# Side-chain swaps in a minibinder for a response regulator

The target is a two-component response regulator, or one domain of one. The site combines helical surface with neighbouring loops, where hydrophobic side chains lie among charged and polar ones.

Target sequence: MKILIVDDESLIRELILQIIDELEDMDIETIEACDGVEGLELIKKEKPDIVLLDIMMPKMSGFEICRILQKEPPSWDMKVVMLTAKGQEIDKQTAKELGVKWYITKPFKIDDIIKLLKELTEVH

Starting binder, 82 residues: PSEREREERWRREGVRLVEVLAKEEGVKGAEELKKKVLESEEAYRELKILHEHIQVYPRDSKSGRRYLRFLFKTSDRIRRAQ

Folding the sequences together gives this model.
Amino acid sequence: MKILIVDDESLIRELILQIIDELEDMDIETIEACDGVEGLELIKKEKPDIVLLDIMMPKMSGFEICRILQKEPPSWDMKVVMLTAKGQEIDKQTAKELGVKWYITKPFKIDDIIKLLKELTEVH
Amino acid sequence: PSEREREERWRREGVRLVEVLAKEEGVKGAEELKKKVLESEEAYRELKILHEHIQVYPRDSKSGRRYLRFLFKTSDRIRRAQ
């Protein structure tokens, strides 16, 4: 399984990698992007199964990436999880327009991330 | 309130954050860290992120110790940066 982390804060990516390391029984490859342009390039190139996508980034926001992905959807079953900060709200209309289904709120609880990642990889 | 006043508020928050980290979490080199935080919004944001994350768990928990280790490593890097 391949997870792409798109966040311009390198410390946030490091924290997520530490949490993913606790998933010892799962074969997880991780990829990082430091901005939205790199994130979109790596989505196309690497075809990740899960994208952890920050909202507020330089060059291209997480919302802009979601909008692009709606116009040109991936050919594989890719799941997008938005990373939100306290005080960052996505209204119902915006969420519906962008097809956003999953969110993780910062600061991270390790158990919440683990539970969500297991849910997204489990078909059973 | 001008843009300069907003930046001065942000810098005051950064100085207070370093004081809290030194007093409550044992971060070393508080005076040098204050200088670095005043010079770099990125340094301020990194310390703020870690401070927010270490408050999620009790300090003597496995996850709390992991976040605290990140704080010490990051603060050392910021303090020593040129």
């Amino acid at each position: 399984m391949k997870i792409l982390i798109v966040d311009d804060e390198s410390l946030i990516r490091e924290l997520i990698l530490q949490i993913i390391d606790e998933l010892e029984d799962m074969d997880i490859e991780t990829i990082e992007a430091c901005d939205g342009v790199e994130g979109l390039e790596l989505i196309k190139k690497e075809k990740p199964d899960i994208v952890l996508l920050d909202i507020m980034m330089p060059k291209m926001s997480g919302f802009e990436i979601c909008r692009i992905l709606q116009k040109e959807p991936p050919s594989w079953d890719m799941k997008v999880v938005m990373l939100t900060a306290k005080g960052q709200e996505i209204d119902k209309q915006t969420a519906k327009e962008l097809g956003v289904k999953w969110y993780i709120t910062k600061p991270f609880k390790i158990d919440d991330i683990i539970k969500l990642l297991k849910e997204l990889t489990e078909v059973h | 309130p001008s843009e300069r006043e907003r930046e001065e508020r942000w810098r005051r928050e950064g100085v207070r954050l370093v004081e809290v980290l030194a007093k409550e979490e044992g971060v070393k080199g508080a005076e040098e860290l204050k200088k670095k935080v005043l010079e770099s919004e990125e340094a301020y944001r990194e310390l703020k992120i870690l401070h927010e994350h270490i408050q999620v768990y009790p300090r003597d928990s496995k996850s709390g110790r992991r976040y605290l280790r990140f704080l010490f490593k990051t603060s050392d890097r910021i303090r020593r940066a040129q």

The binder's helix 3 lies against target Glu9, Leu11, Ile12 and the loop from Pro107 to Lys109, while helix 4 meets target Glu14, Leu15, Gln18, Glu22 and Ile110. All structures and outcomes here are computed, and none has been checked by experiment. Each step changes the running best and is compared with it.

## 1. What does p.Arg66Phe do?

The variant ranks worse. In helix 4, binder Arg66 forms a salt bridge with target Glu22, which phenylalanine cannot do. That loss may matter, but the variant has no reliable predicted placement to confirm it.

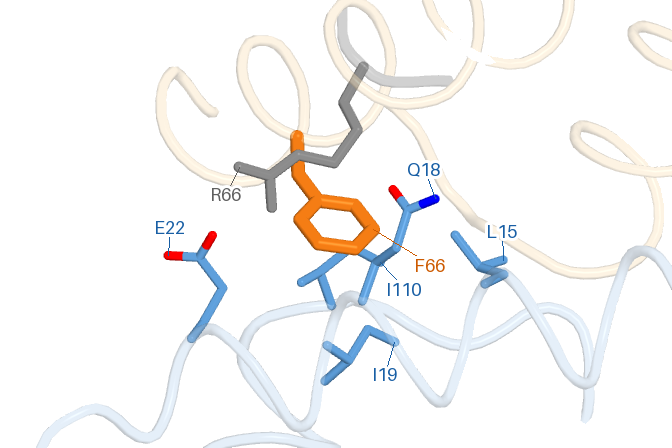
The p.Arg66Phe swap near target Leu15, Gln18, Ile19, Glu22 and Ile110, with the old side chain gray, the new one orange and target residues blue. In every panel, a dashed line is a polar contact in that particular model; the text follows the consensus of the predictions, so the two can differ.

## 2. How does p.Ser63Asp fare?

The modelled interface deteriorates sharply. Binder Ser63, in helix 4, only grazes target Ile110. The aspartate variant cannot be placed with confidence, so contacts leave the drop unexplained.

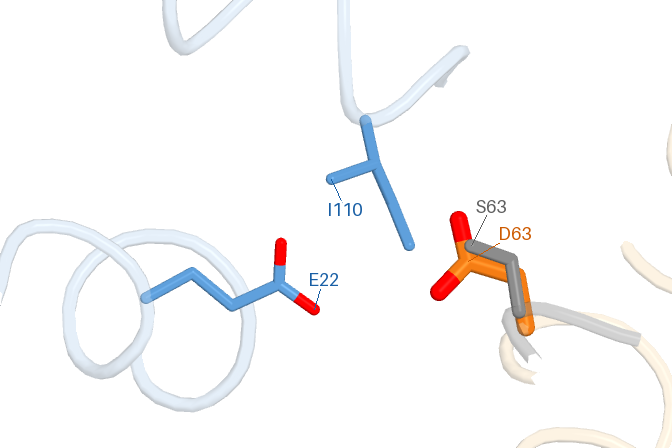
The p.Ser63Asp variant laid onto the earlier pose, near target Glu22 and Ile110.

## 3. What about p.Arg66Phe + p.Phe70Gln?

This pair ranks better and becomes the running best. Binder Phe66 trades the salt bridge to target Glu22 for packing against Leu15, Gln18, Ile19 and Ile110. A helical turn away, Gln70 touches only target Leu15, where Phe70 also reached Glu14 and Gln18. Binder Tyr57 gains hydrogen bonds to the backbone of target Pro107 and Phe108 and loses its bond to Ile110.

Since Phe66 alone ranks worse, replacing the ring at 70 may give it room to settle. Gln70 is not tested alone.

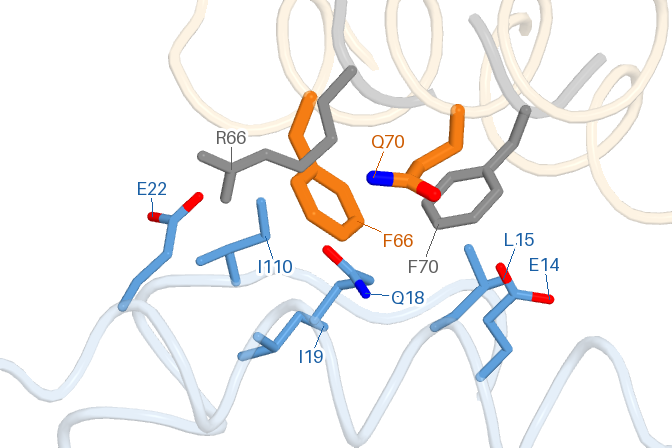
The p.Arg66Phe + p.Phe70Gln swaps beside target Glu14, Leu15, Gln18, Ile19, Glu22 and Ile110.

## 4. Where does p.His53Phe + p.Tyr57Glu lead?

It is predicted to weaken binding greatly. Binder His53, in helix 3, hydrogen-bonds to the backbone of target Phe108, and Tyr57, in the following loop, bonds to the target backbone from Pro107 to Lys109. Phenylalanine and charged glutamate lack side-chain donors, a plausible cause, though the variant's pose is uncertain and neither swap is isolated.

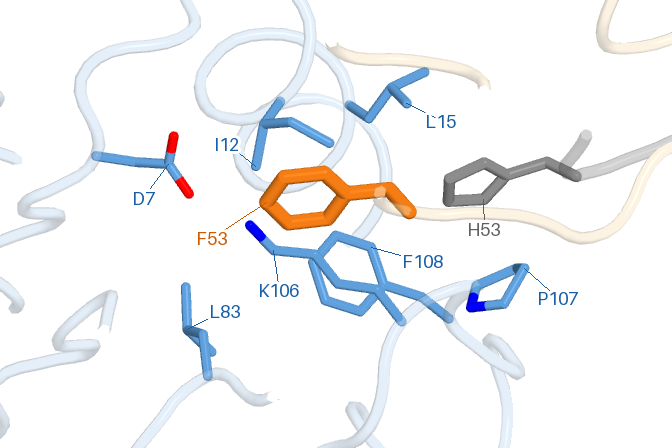
The p.His53Phe swap laid onto the earlier pose, near target Ile12, Leu15, Pro107 and Phe108.

## 5. What comes of p.Glu42Asp + p.Gln70Arg?

The design ranks worse. In helix 3, the shorter Asp42 loses the hydrogen bond that Glu42 makes to target Ser10. Binder Arg70 leaves target Leu15 to bond with Gln18 and pair with Glu14, while binder Lys73 loses its own bridge to Glu14. The new salt bridge may therefore merely replace an existing one.

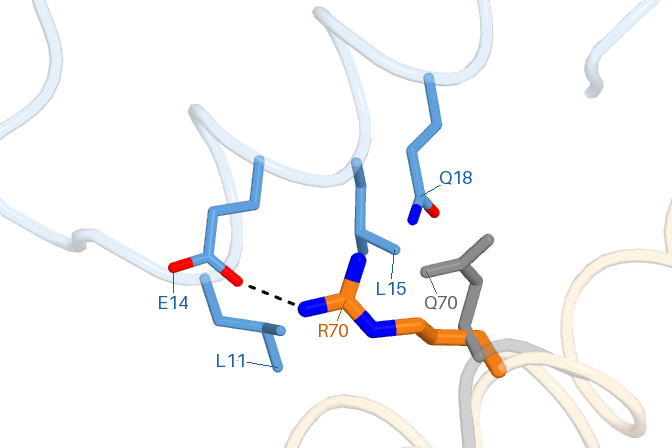
The p.Gln70Arg swap with target Leu11, Glu14, Leu15 and Gln18.

## 6. How does p.Arg45Gln + p.His53Gln compare?

It ranks far worse. In helix 3, neutral Gln45 gives up the salt bridge to target Glu9. Binder Gln53 still touches target Pro107 but loses the backbone bond to Phe108, and binder Ile49 slips off target Glu9 and Ile12. Either swap, or both, could be responsible.

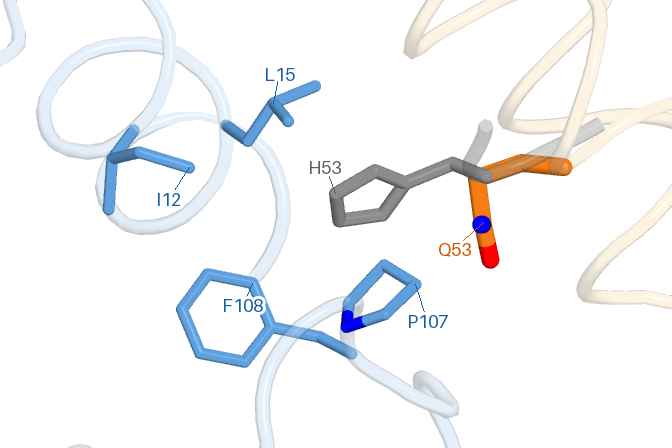
The p.His53Gln swap beside target Ile12, Leu15, Pro107 and Phe108.

## 7. What happens with p.Phe66Tyr?

The modelled interface deteriorates. Binder Tyr66 keeps the ring's packing partners and adds a hydrogen bond to the backbone of target Leu15, while binder Lys62 gains a salt bridge with target Glu22. These gains do not explain the result. Perhaps burying a hydroxyl among hydrophobic side chains costs more than its bond repays.

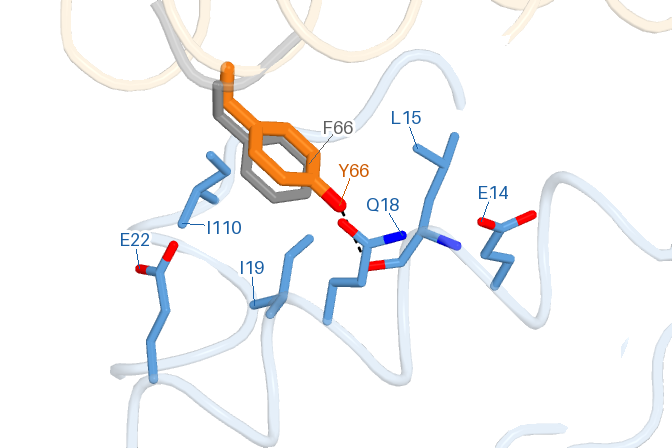
The p.Phe66Tyr swap among target Leu15, Gln18, Ile19, Glu22 and Ile110.

## 8. What does p.Ser63Asp do in this background?

The modelled interface improves, and the swap is carried forward. Binder Ser63 by now touches target Ile110 and bonds to its backbone. Asp63 keeps both interactions and also meets target Lys109, whose positive charge may suit it. Binder Glu46 gains a hydrogen bond to target Ser10, and binder Lys62 reaches target Ile110.

The same swap ranks far worse in step 2, so the changes at 66 and 70 have probably altered how this position meets the target.

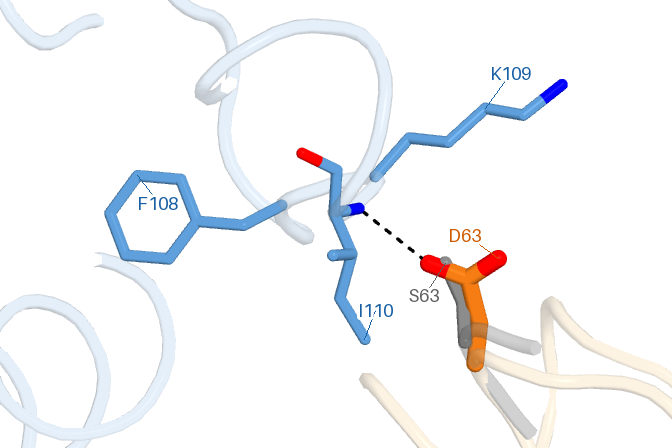
The p.Ser63Asp swap beside target Phe108, Lys109 and Ile110.

## 9. How does p.Ile49Met turn out?

Binding is predicted to weaken substantially. In helix 3, binder Ile49 nestles against target Glu9, Leu11 and Ile12, and methionine loses the Glu9 contact. Binder Arg45 also loses its bridge to target Glu9, and binder Glu42 its bond to target Ser10. A new bridge from binder Arg69 to target Glu22 does not compensate. Branched isoleucine may seat this helix better than flexible methionine.

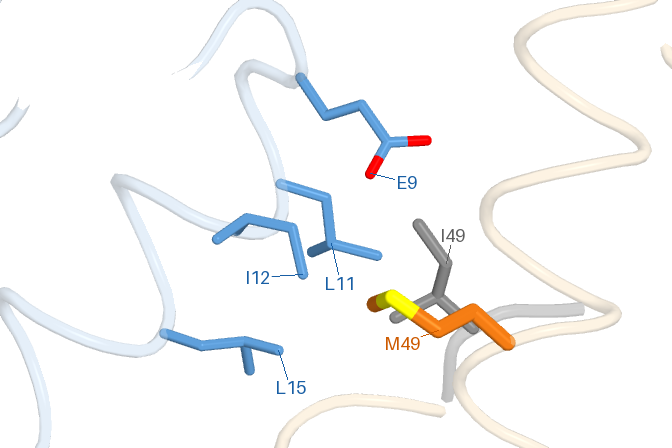
The p.Ile49Met swap with target Glu9, Leu11, Ile12 and Leu15.

## 10. What follows from p.His53Leu + p.Phe72Glu?

The pair ranks far worse. Binder Leu53 touches target Pro107 but neither packs against Phe108 nor bonds to its backbone, and binder Tyr57 loses part of its hold on that loop. Position 72, in helix 4, has no stable target contact before or after. This points toward the loss of His53, although Glu72 could disturb the binder's own fold.

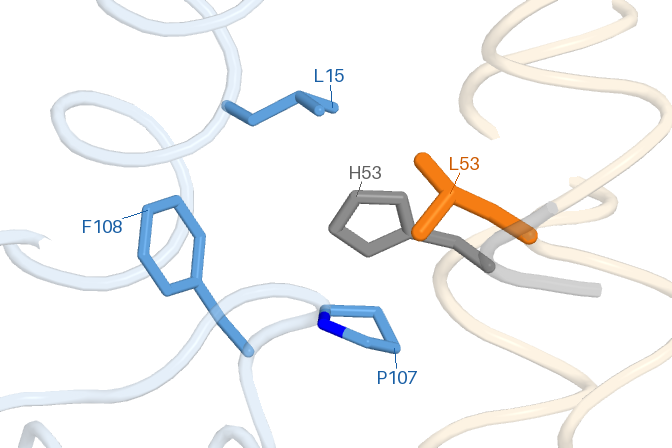
The p.His53Leu swap near target Leu15, Pro107 and Phe108.

## 11. What is the effect of p.Tyr67Trp?

The modelled interface deteriorates badly. In helix 4, binder Tyr67 rests on target Leu15 and hydrogen-bonds to the backbone of Phe108. Tryptophan touches both but loses the bond. Binder Glu42 and Glu46 also let go of target Ser10, suggesting that the larger ring shifts the binder.

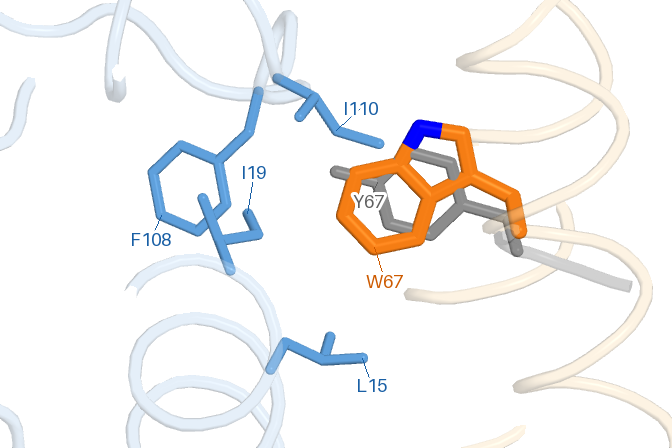
The p.Tyr67Trp swap among target Leu15, Ile19, Phe108 and Ile110.

## 12. How does p.Asp63Glu fare?

The ranking is essentially unchanged, and Asp63 stays. Binder Glu63 keeps the packing against target Lys109 and Ile110 and the bond to the latter's backbone. There seems to be room for a longer acidic side chain.

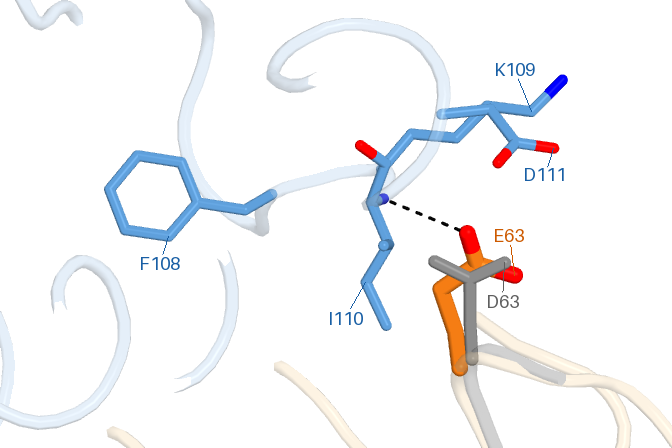
The p.Asp63Glu swap beside target Phe108, Lys109, Ile110 and Asp111.

## 13. What about p.Ile49Leu + p.Asp63Ile?

This variant ranks far worse, with no trustworthy pose. Leucine changes the shape that binder position 49 presents to target Glu9, Leu11 and Ile12, and the Ile63 side chain cannot hydrogen-bond to the backbone of target Ile110. Either could contribute.

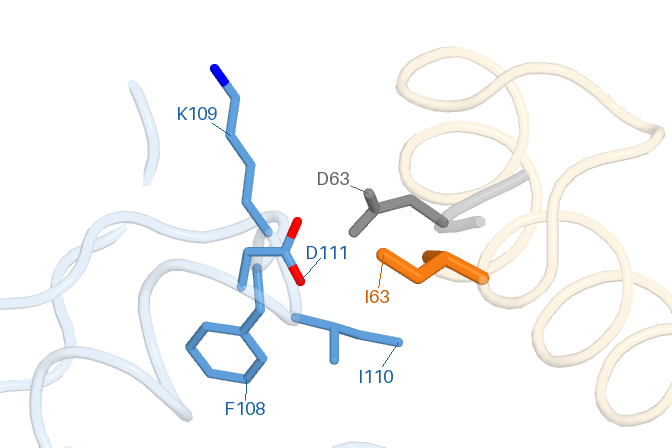
The p.Asp63Ile swap near target Phe108, Lys109, Ile110 and Asp111.

## 14. Where does p.Val56Ala lead?

It is predicted to strengthen binding and joins the running best. At the end of helix 3, binder Ala56 still touches target Pro107, and binder Tyr57 now packs against that proline too. Binder Glu46 loses its bond to target Ser10. The smaller side chain may let the tyrosine settle closer, though the same added contact appears with p.Asp63Glu in step 12 without a gain.

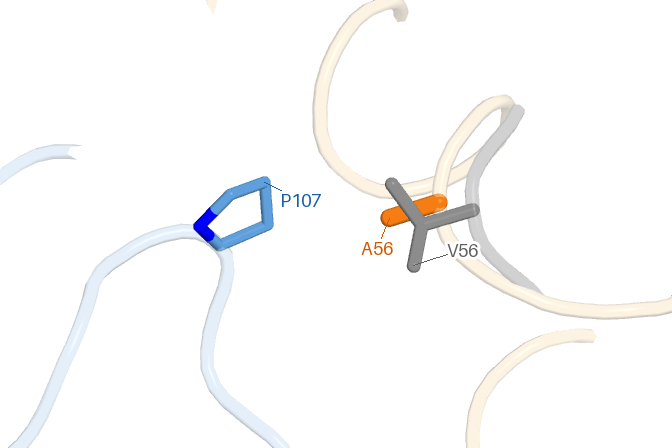
The p.Val56Ala swap against target Pro107.

## 15. What happens with p.Asp63Gln?

The design ranks worse. In the running best, binder Asp63 forms a salt bridge with target Lys109 and bonds to the backbone of Ile110. Glutamine touches both residues but makes neither interaction, suggesting that packing alone is not enough.

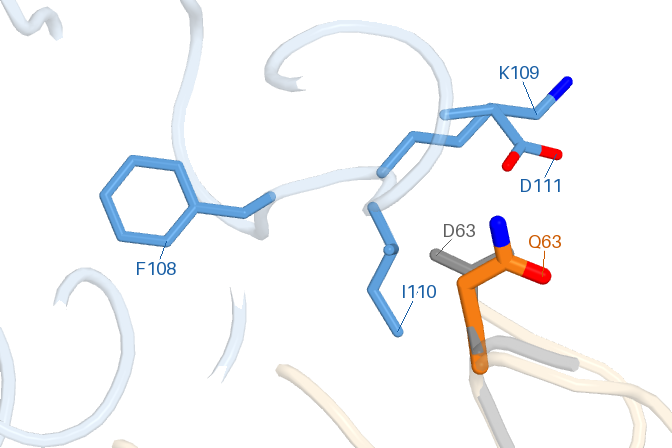
The p.Asp63Gln swap with target Phe108, Lys109, Ile110 and Asp111.

## 16. What does p.Asp63Glu do alongside Ala56?

The modelled interface holds about level, so the running best keeps Asp63. Binder Glu63 preserves the bridge to target Lys109 and the backbone bond to Ile110. Since glutamate and glutamine are similar in size, charge probably explains their different outcomes.

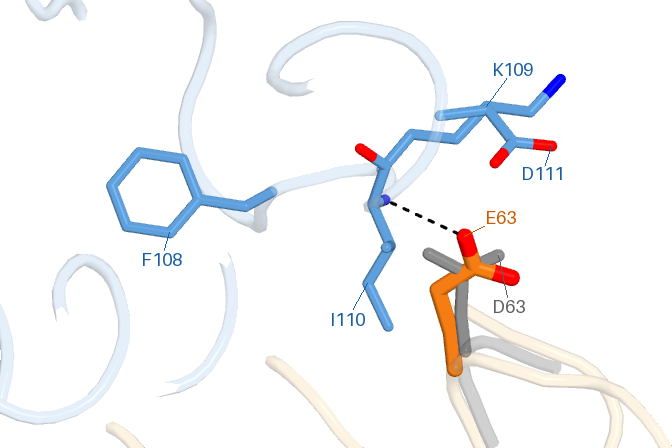
The p.Asp63Glu swap near target Phe108, Lys109, Ile110 and Asp111.

## What this target wants from a binder

The overall best design comes from step 14. It carries p.Val56Ala + p.Ser63Asp + p.Arg66Phe + p.Phe70Gln, ranks far better than the start and has a confidently predicted interface.

Final sequence: PSEREREERWRREGVRLVEVLAKEEGVKGAEELKKKVLESEEAYRELKILHEHIQAYPRDSKDGRFYLRQLFKTSDRIRRAQ

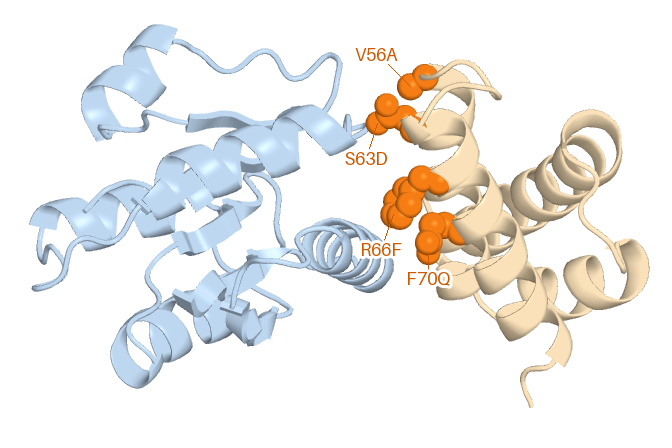
The whole final complex, with the target pale blue, the binder pale orange and side chains that differ from the start as orange spheres.

The predictions favor rings that can hydrogen-bond to the target backbone from Pro107 to Lys109, as binder His53, Tyr57 and Tyr67 do, with a small alanine nearby at 56. They favor Phe66 against target Gln18, Ile19 and Ile110 when it is paired with Gln70. With that pair in place, either aspartate or glutamate at binder position 63 suits target Lys109 and the Ile110 backbone.

Elsewhere, the favored design keeps branched Ile49 against target Leu11 and Ile12. Around it, binder Arg45 pairs with target Glu9 and binder Glu42 with target Ser10, while binder Lys73 bridges to target Glu14.

The predictions disfavor methionine at binder position 49, glutamine at 63, tyrosine at 66 and tryptophan at 67. Every variant replacing His53 also ranks far worse, though each carries a second swap. Overall, they favor a snug fit that preserves the backbone hydrogen bonds over simply adding contacts.